Biochemist: The target is a WbuC family cupin fold metalloprotein from Bacteroidales, possibly one domain of it: MFSVFKGVDTKFAGREVVIDEALLDRVQKLAHESPRLRMNYDLRNTEEDQSQRMLNVMLPGTRTAIHKHNMSSETIMLLRGKMDTVLYNDDGSEKERIHMGGDSGVIGVNIPTGQWHTFEVYELAIIFMAQDGPWSPLSKENMLKASY

The starting minibinder is: GMSKKEILVEIFADFLEKVIKKKAKNEEEIEEAFVEVQDDRFGFGDYSGFFGKFTPEEIKEIFEKVLNKYSSKLSPEVLELLRKVIDEFLQ

The two are predicted to dock like this:
């Protein structure tokens, strides 16, 4: 039986007023049950909202493609843990590695439109993420290198 | 931008390419290939909401069209398994 679609990655019409430690703990529990080693908590009112706003819990081993967004910047604030944001040049070479959390003094990043990037998660990390526009899966032209 | 159907075609093509590259032979290996596609294409986003924009019949139709393009690179046994997997997903 296929369980790849397990987990909660949508949610909650704007009845959530408080984002607190208990909410983060709940999403963290769901992330441990996910084969993707991560779980989002959707803060949008509906899927048609013209912005993306979510919490995301990522366990070590979480992978994302080296990717970009054509029409929006992406703002990430780190709520718990540590992660790296890695920026890339068009040729696939590393441009900058931004250590976030711990002793780094870095609590967030704002990734410009068109900037190739990925995330590397060595310890549990919890973020708030915001982007313009409605969400859709990445097309091939917006992936520089697949996560695998 | 691309339509939702065009994106679904790309997702299924990626999936089958990963099945071929991994030489997947069983459900667990096929499942791993799909998890990799989710990591590539869905990132932090709402993958269950995306599939919810289609009827099961639309998903099956698109999957079969893409599968037909790759069928010569897959054994009859794996083809049967892929169809079983998609049918289970759509239930």
């Amino acid at each position: 039986m296929f369980s790849v679609f397990k987990g909660v990655d949508t949610k909650f019409a704007g009845r959530e007023v408080v984002i607190d430690e208990a909410l983060l703990d709940r999403v963290q529990k769901l992330a441990h049950e996910s084969p993707r080693l991560r779980m989002n908590y959707d803060l949008r009112n509906t899927e048609e909202d013209q912005s993306q706003r979510m919490l995301n819990v990522m366990l070590p081993g979480t992978r994302t493609a080296i990717h970009k967004h054509n029409m929006s910047s992406e703002t990430i604030m780190l709520l718990r843990g540590k992660m790296d944001t890695v920026l890339y040049n068009d040729d696939g070479s590393e441009k900058e590695r931004i250590h976030m959390g711990g002793d780094s003094g870095v609590i967030g990043v704002n990734i410009p439109t068109g900037q190739w990037h990925t995330f590397e998660v060595y310890e549990l990390a919890i973020i708030f993420m915001a982007q313009d526009g409605p969400w859709s899966p990445l097309s091939k032209e917006n992936m520089l290198k697949a996560s695998y | 931008g691309m339509s939702k159907k065009e994106i679904l075609v790309e997702i299924f093509a990626d999936f089958l390419e990963k099945v071929i590259k991994k030489k997947a032979k069983n459900e667990e290996e096929i499942e791993e290939a799909f998890v990799e596609v989710q990591d590539d294409r869905f990132g932090f986003g709402d993958y269950s909401g995306f599939f919810g924009k289609f009827t099961p019949e639309e998903i099956k139709e698109i999957f079969e069209k893409v599968l037909n393009k790759y069928s010569s690179k897959l054994s009859p046994e794996v083809l049967e398994l892929l169809r079983k997997v998609i049918d289970e997903f759509l239930q």

Structural biologist: All structures here are computed, and every change in binding is a model's assessment of the variant's interface, not a measurement.

Biochemist: What does G43L do, in the loop after the binder's second helix?

Structural biologist: The modelled interaction gets weaker. Leucine keeps glycine's backbone hydrogen bonds to target R36 and R38 and adds contact with T64, H67 and L138. Elsewhere, though, binder E31, E36 and Q38 each lose a contact, which may outweigh the gain. The starting design remains the baseline.

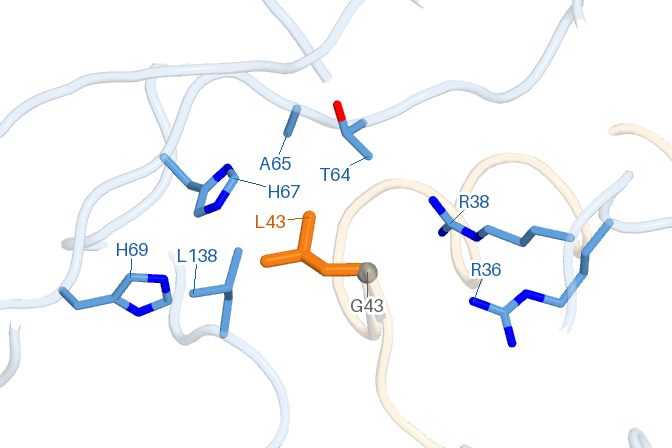
G43L near target R36, R38, T64, H67 and L138, with the old side chain gray, the new one orange and target residues blue. Only one of the repeated predictions is pictured each time, with dashes for its possible hydrogen bonds; the text follows the consensus of the predictions, so the two can differ.

Biochemist: And D46A, in the same loop?

Structural biologist: That makes the modelled interaction far weaker. The aspartate forms a salt bridge with target R44, despite lying near the acidic D9, D42 and E47. With alanine the binder cannot be placed reliably, so I can only infer that a polar group helps here.

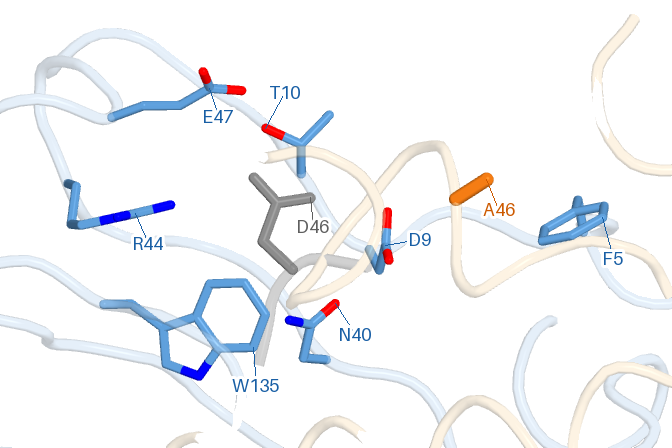
D46A laid onto the baseline's pose, near target D9, N40, R44 and E47.

Biochemist: How about E31A/D40E/S48R, across the second and third helices?

Structural biologist: The modelled interaction weakens. Alanine gives up most of the contact with target F2 and V4. Binder D40 hydrogen-bonds to target S147 and touches A146, whereas the longer glutamate pairs with R63 instead. At 48, arginine still hydrogen-bonds to target D9, through its backbone. No single replacement can be blamed.

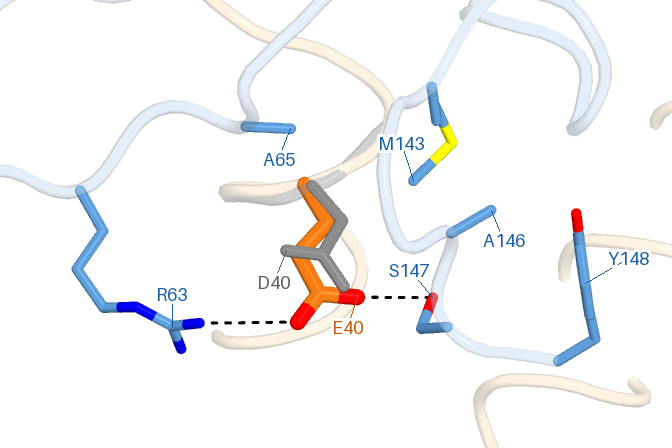
D40E with target R63, A146, S147 and Y148.

Biochemist: What comes of R41S/D46W/F50V, spanning that same loop?

Structural biologist: A much weaker modelled interaction, with no dependable pose. In the baseline, R41 hydrogen-bonds to target L138 and lies against K140 and M143, while F50 meets W135 and P137. Shrinking both could strip away that contact, but tryptophan also displaces the polar D46, so the causes are entangled.

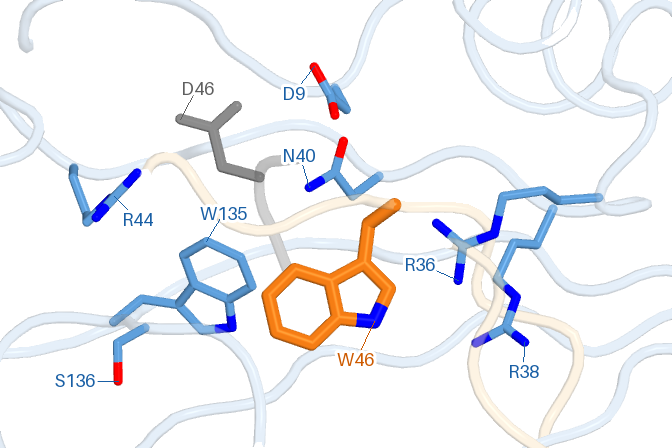
D46W laid onto the baseline's pose, near target D9, N40, R44 and W135.

Biochemist: What about D46F alone?

Structural biologist: Again the modelled interaction is far weaker, and the binder's position uncertain. A large nonpolar side chain serves no better than a small one, perhaps because neither can hydrogen-bond in this charged patch of the target.

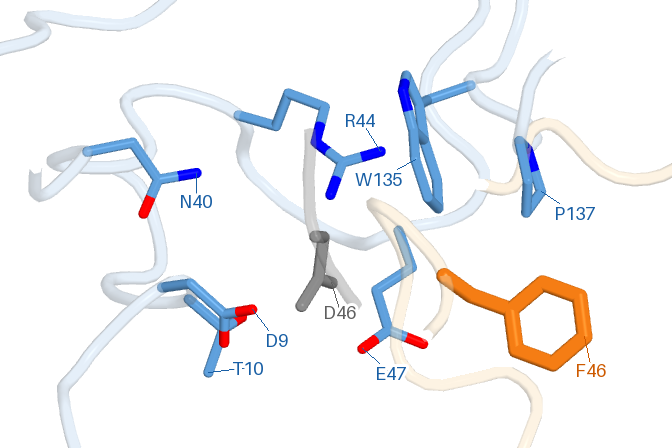
D46F laid onto the baseline's pose, near target D9, N40, R44 and E47.

Biochemist: Suppose we take E27G/F34S/F50W, in the second and third helices.

Structural biologist: The modelled interaction weakens sharply, and no trustworthy complex emerges. Binder E27 normally touches target F2, and F34 covers V4 and F5. Glycine and serine offer little to that hydrophobic surface, and tryptophan might crowd target W135 and P137. These remain guesses.

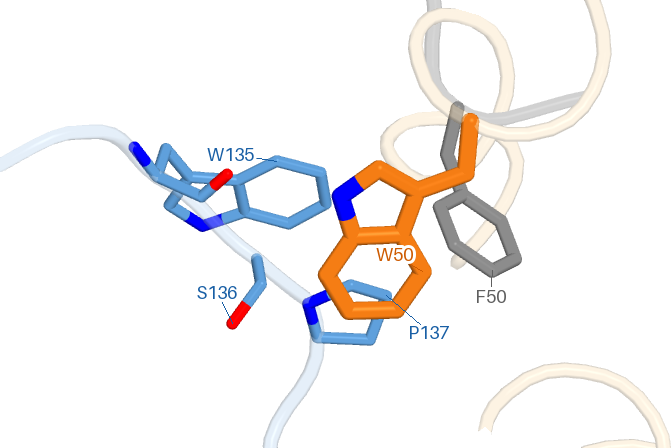
F50W laid onto the baseline's pose, beside target W135, S136 and P137.

Biochemist: And E36D/Q38M/G43L, in the second helix and its following loop?

Structural biologist: The modelled interaction gets stronger, and this candidate becomes the baseline. Aspartate keeps glutamate's contact with target Y148 and adds a salt bridge to R63. Methionine trades glutamine's hydrogen bonds to target V4 and R36 for nonpolar contact with F5. Leucine again reaches target T64, H67 and L138. Since G43L alone is unfavorable, the gain seems to need one or both companions, but I cannot say which.

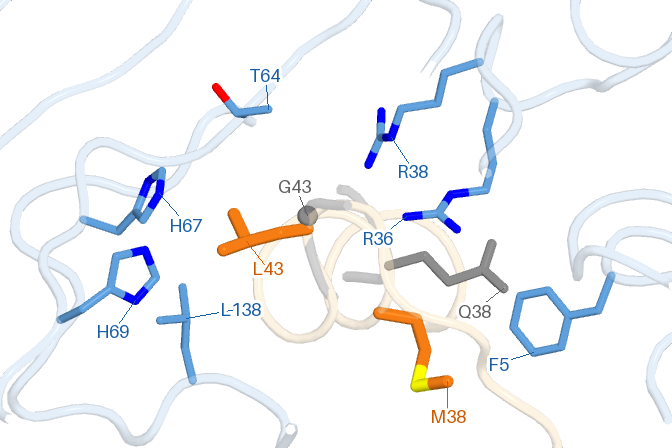
G43L and Q38M with target F5, R36, R38, T64, H67 and L138.

Biochemist: What does K18L do, in the first helix?

Structural biologist: It strengthens the modelled interaction. Both lysine and leucine rest against target Y148, so plausibly an uncharged, hydrophobic side chain suits the ring better. Binder F44 loses touch with target M129, evidently at little cost. The baseline now includes L18.

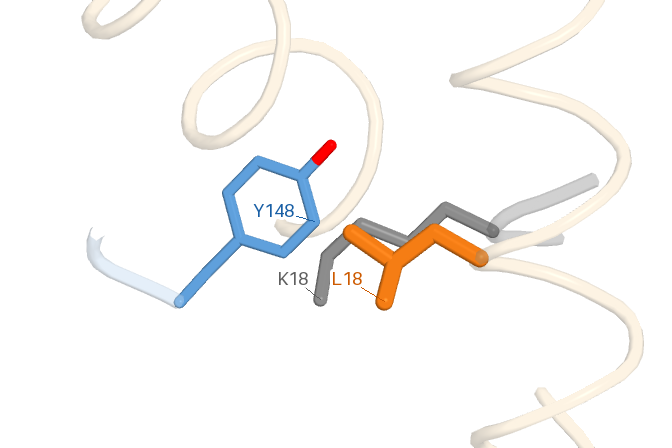
K18L beside target Y148.

Biochemist: How does E31S fare, in the second helix?

Structural biologist: The modelled interaction is about the same. Glutamate touches target M1 and F2, and serine only M1, suggesting that neither length nor charge matters much here. The baseline keeps E31.

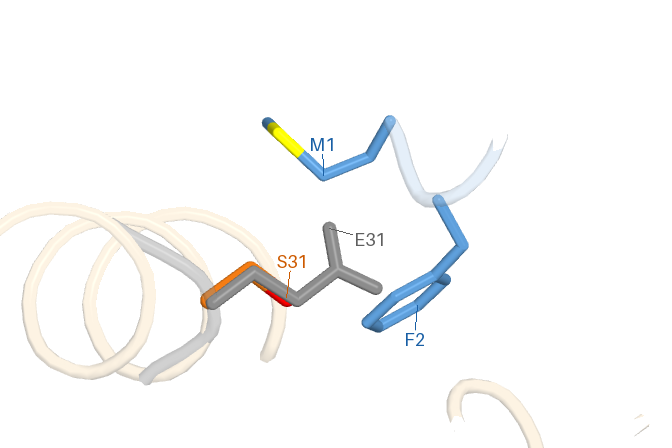
E31S beside target M1 and F2.

Biochemist: And R41M, near the end of that helix?

Structural biologist: Here the modelled interaction is weaker. Methionine preserves the backbone-to-backbone hydrogen bond with target L138, but loses arginine's additional bond to that backbone and its contact with K140 and M143. Binder D39 also loses its salt bridge to target R38. Length without a hydrogen-bond donor appears insufficient.

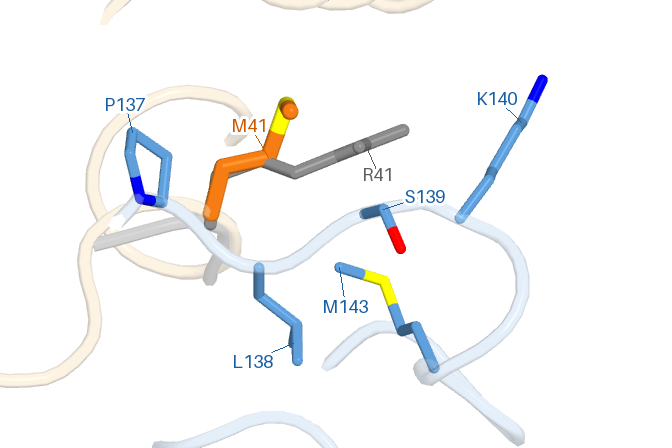
R41M with target L138, K140 and M143.

Biochemist: What happens with D40W/F44S/G45Y, where that helix runs into the loop?

Structural biologist: The modelled interaction becomes much weaker. Tryptophan still touches target A65 and S147 but loses aspartate's hydrogen bonds to them. Binder F44 nestles among target R38, N56, M58, T64 and F119, while serine only touches M54 and bonds to N56. Tyrosine, where glycine makes little contact, reaches target Q52, M54 and W135, apparently without making up for these losses.

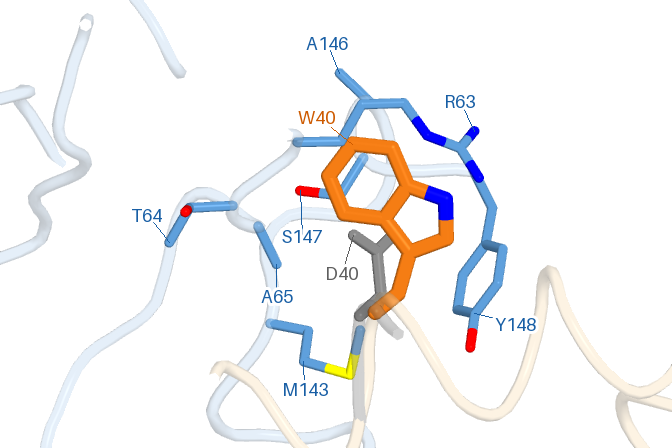
D40W with target T64, A65, S147 and Y148.

Biochemist: Back in the first helix, what about L18W?

Structural biologist: It leaves the modelled interaction essentially unchanged. Tryptophan meets target Y148 just as leucine does, so hydrophobic character may count for more than size. Leucine stays.

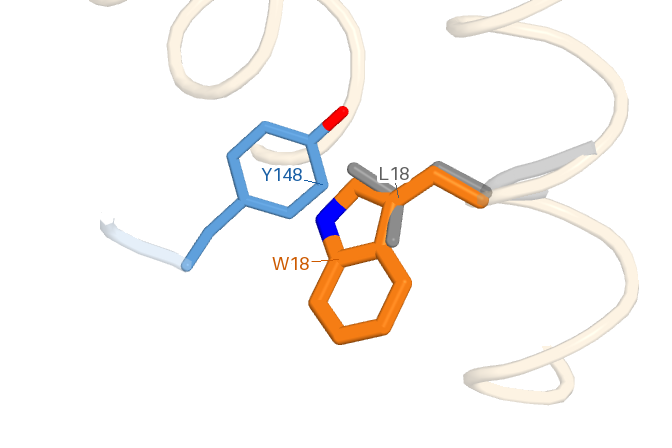
L18W beside target Y148.

Biochemist: What of E10F/F42Y/D46E, across the first two helices and the loop?

Structural biologist: The result is a far weaker modelled interaction and an unresolved binding pose. Phenylalanine cannot make binder E10's side-chain hydrogen bond to the backbone of target K140. Tyrosine adds a hydroxyl where F42 meets target W135 and P137, and glutamate lengthens an acid already close to target D9. Any of these could contribute.

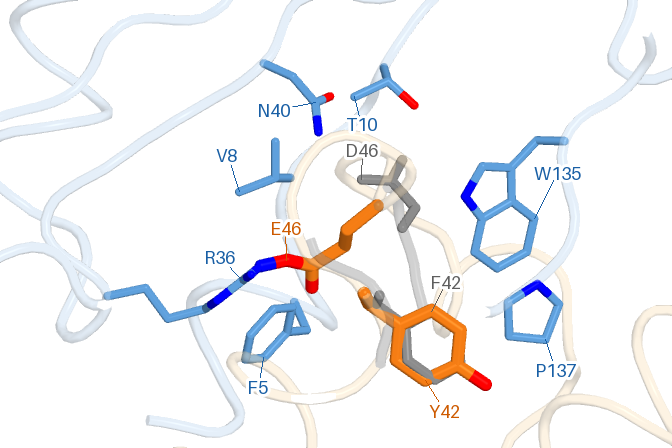
D46E and F42Y with target N40, W135 and P137.

Biochemist: And F89L, in the fifth helix?

Structural biologist: The modelled interaction holds steady. Leucine keeps phenylalanine's contacts with target F2 and F5 and also reaches V4, so an aromatic ring seems optional on this hydrophobic patch. The baseline retains F89.

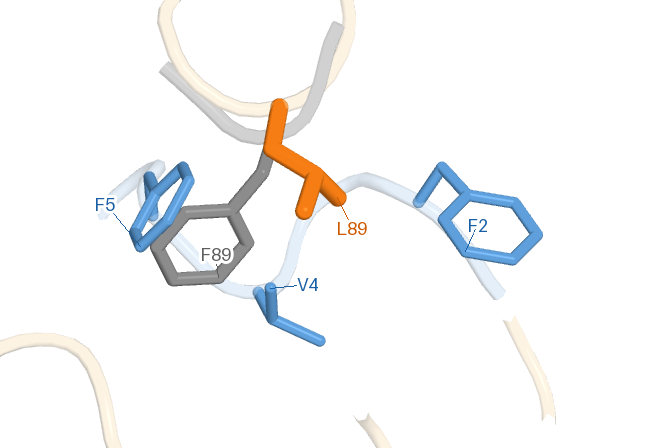
F89L with target F2, V4 and F5.

Biochemist: How does D14S/D36T/L43R do, in the first two helices and the loop?

Structural biologist: The modelled interaction is greatly weakened. Serine loses the salt bridge to target K140, and threonine reduces the one with R63 to a hydrogen bond. Arginine keeps the backbone bonds at 43 but loses target T64, and brings positive charge near R36 and R38. Together they probably spoil the charge match with this basic surface.

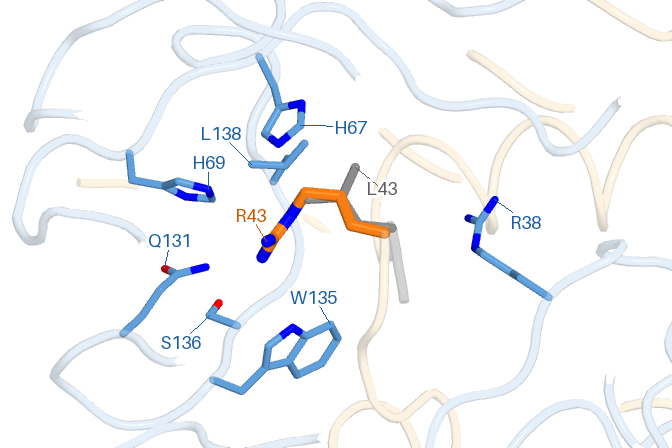
L43R with target R38, H67, H69 and L138.

Biochemist: What about Q91M, at the binder's C-terminus?

Structural biologist: There is no real change in the modelled interaction. Glutamine's backbone hydrogen bond to target K6 disappears, and methionine only grazes M1 and F2. This end seems to contribute little, and Q91 stays.

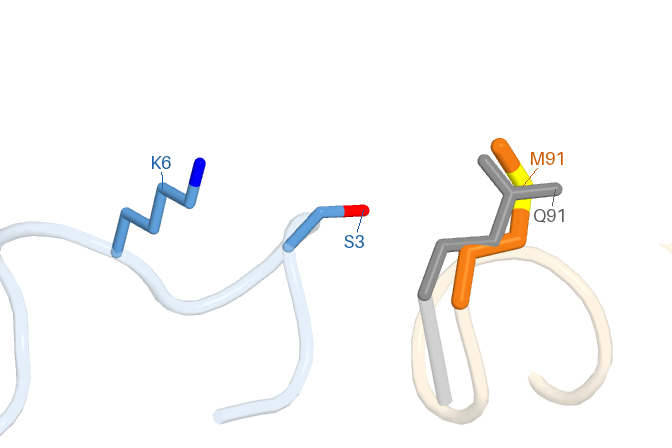
Q91M near target S3 and K6.

Biochemist: Returning to the loop, what does D46N do?

Structural biologist: The modelled interaction stays comparable. In this baseline, D46 sits against the like-charged target D9 and no longer pairs with R44. Asparagine keeps the D9 contact and hydrogen-bonds to target N40, so the negative charge looks dispensable here.

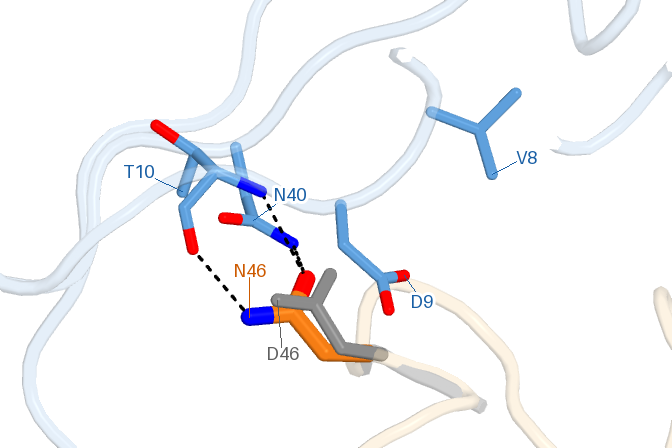
D46N with target V8, D9, T10 and N40.

Biochemist: And D46S?

Structural biologist: That also leaves the modelled interaction level, so D46 stays. Serine swaps the like-charge contact for a hydrogen bond to target D9. A short polar side chain would explain the pattern at this position, though alanine and phenylalanine are assessed on the starting design.

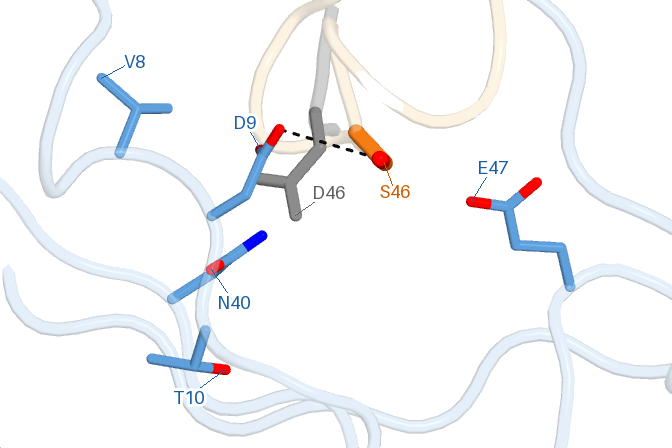
D46S with target D9, N40 and E47.

Biochemist: What does R41K do, in the second helix?

Structural biologist: It weakens the modelled interaction. Lysine keeps both hydrogen bonds to target L138 and the contact with M143, but no longer touches K140. Methionine loses that contact too, so arginine's reach and flat guanidinium group may matter beyond its charge.

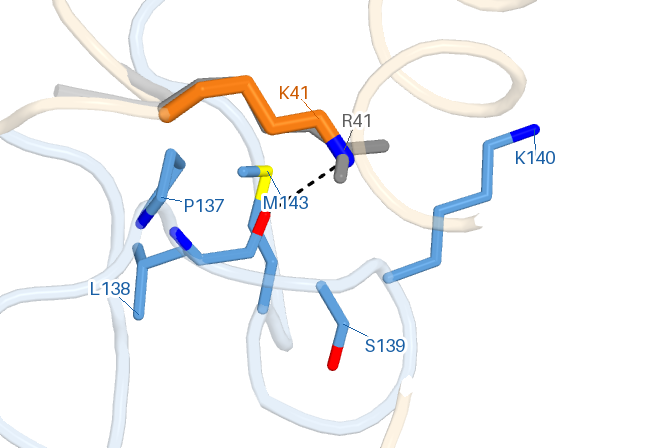
R41K with target L138, K140 and M143.

Biochemist: Which design comes out best overall?

Structural biologist: The one carrying K18L/E36D/Q38M/G43L, with a confidently predicted interface and a modelled interaction far stronger than at the start: GMSKKEILVEIFADFLELVIKKKAKNEEEIEEAFVDVMDDRFLFGDYSGFFGKFTPEEIKEIFEKVLNKYSSKLSPEVLELLRKVIDEFLQ

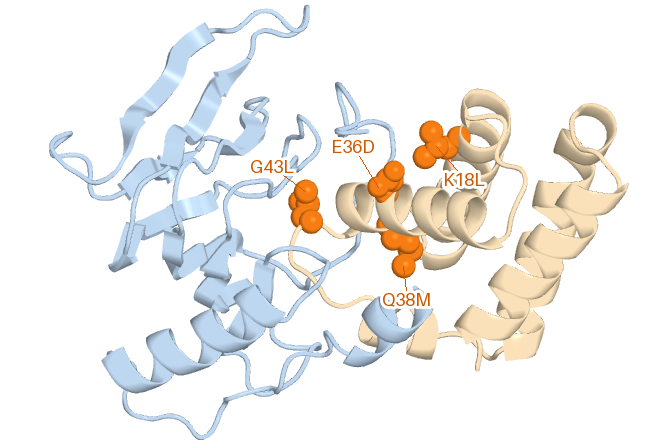
The whole final complex, with the target pale blue, the binder pale orange and side chains that differ from the start as orange spheres.

Biochemist: So what does this target want from a binder?

Structural biologist: The predictions favor an interface centered on the binder's second helix and following loop. Acids at 14, 36 and 39 pair with target K140, R63 and R36/R38, respectively, and aspartate at 40 hydrogen-bonds to A65 and S147. Phenylalanine at 44 sits among target N56, M58 and F119, those at 42 and 50 meet P137, and F34, M38 and a hydrophobic residue at 89 cover F5. Leucine at 43 is favored only alongside the replacements at 36 and 38. Much of this rests on contacts and grouped replacements.

Single replacements give clearer guidance: the predictions favor leucine or tryptophan at 18 against target Y148, arginine at 41, and aspartate, asparagine or serine at 46, while 31 and 91 look tolerant. They argue against nonpolar residues at 46, methionine or lysine at 41, and combinations that remove the acids or shrink the interface phenylalanines.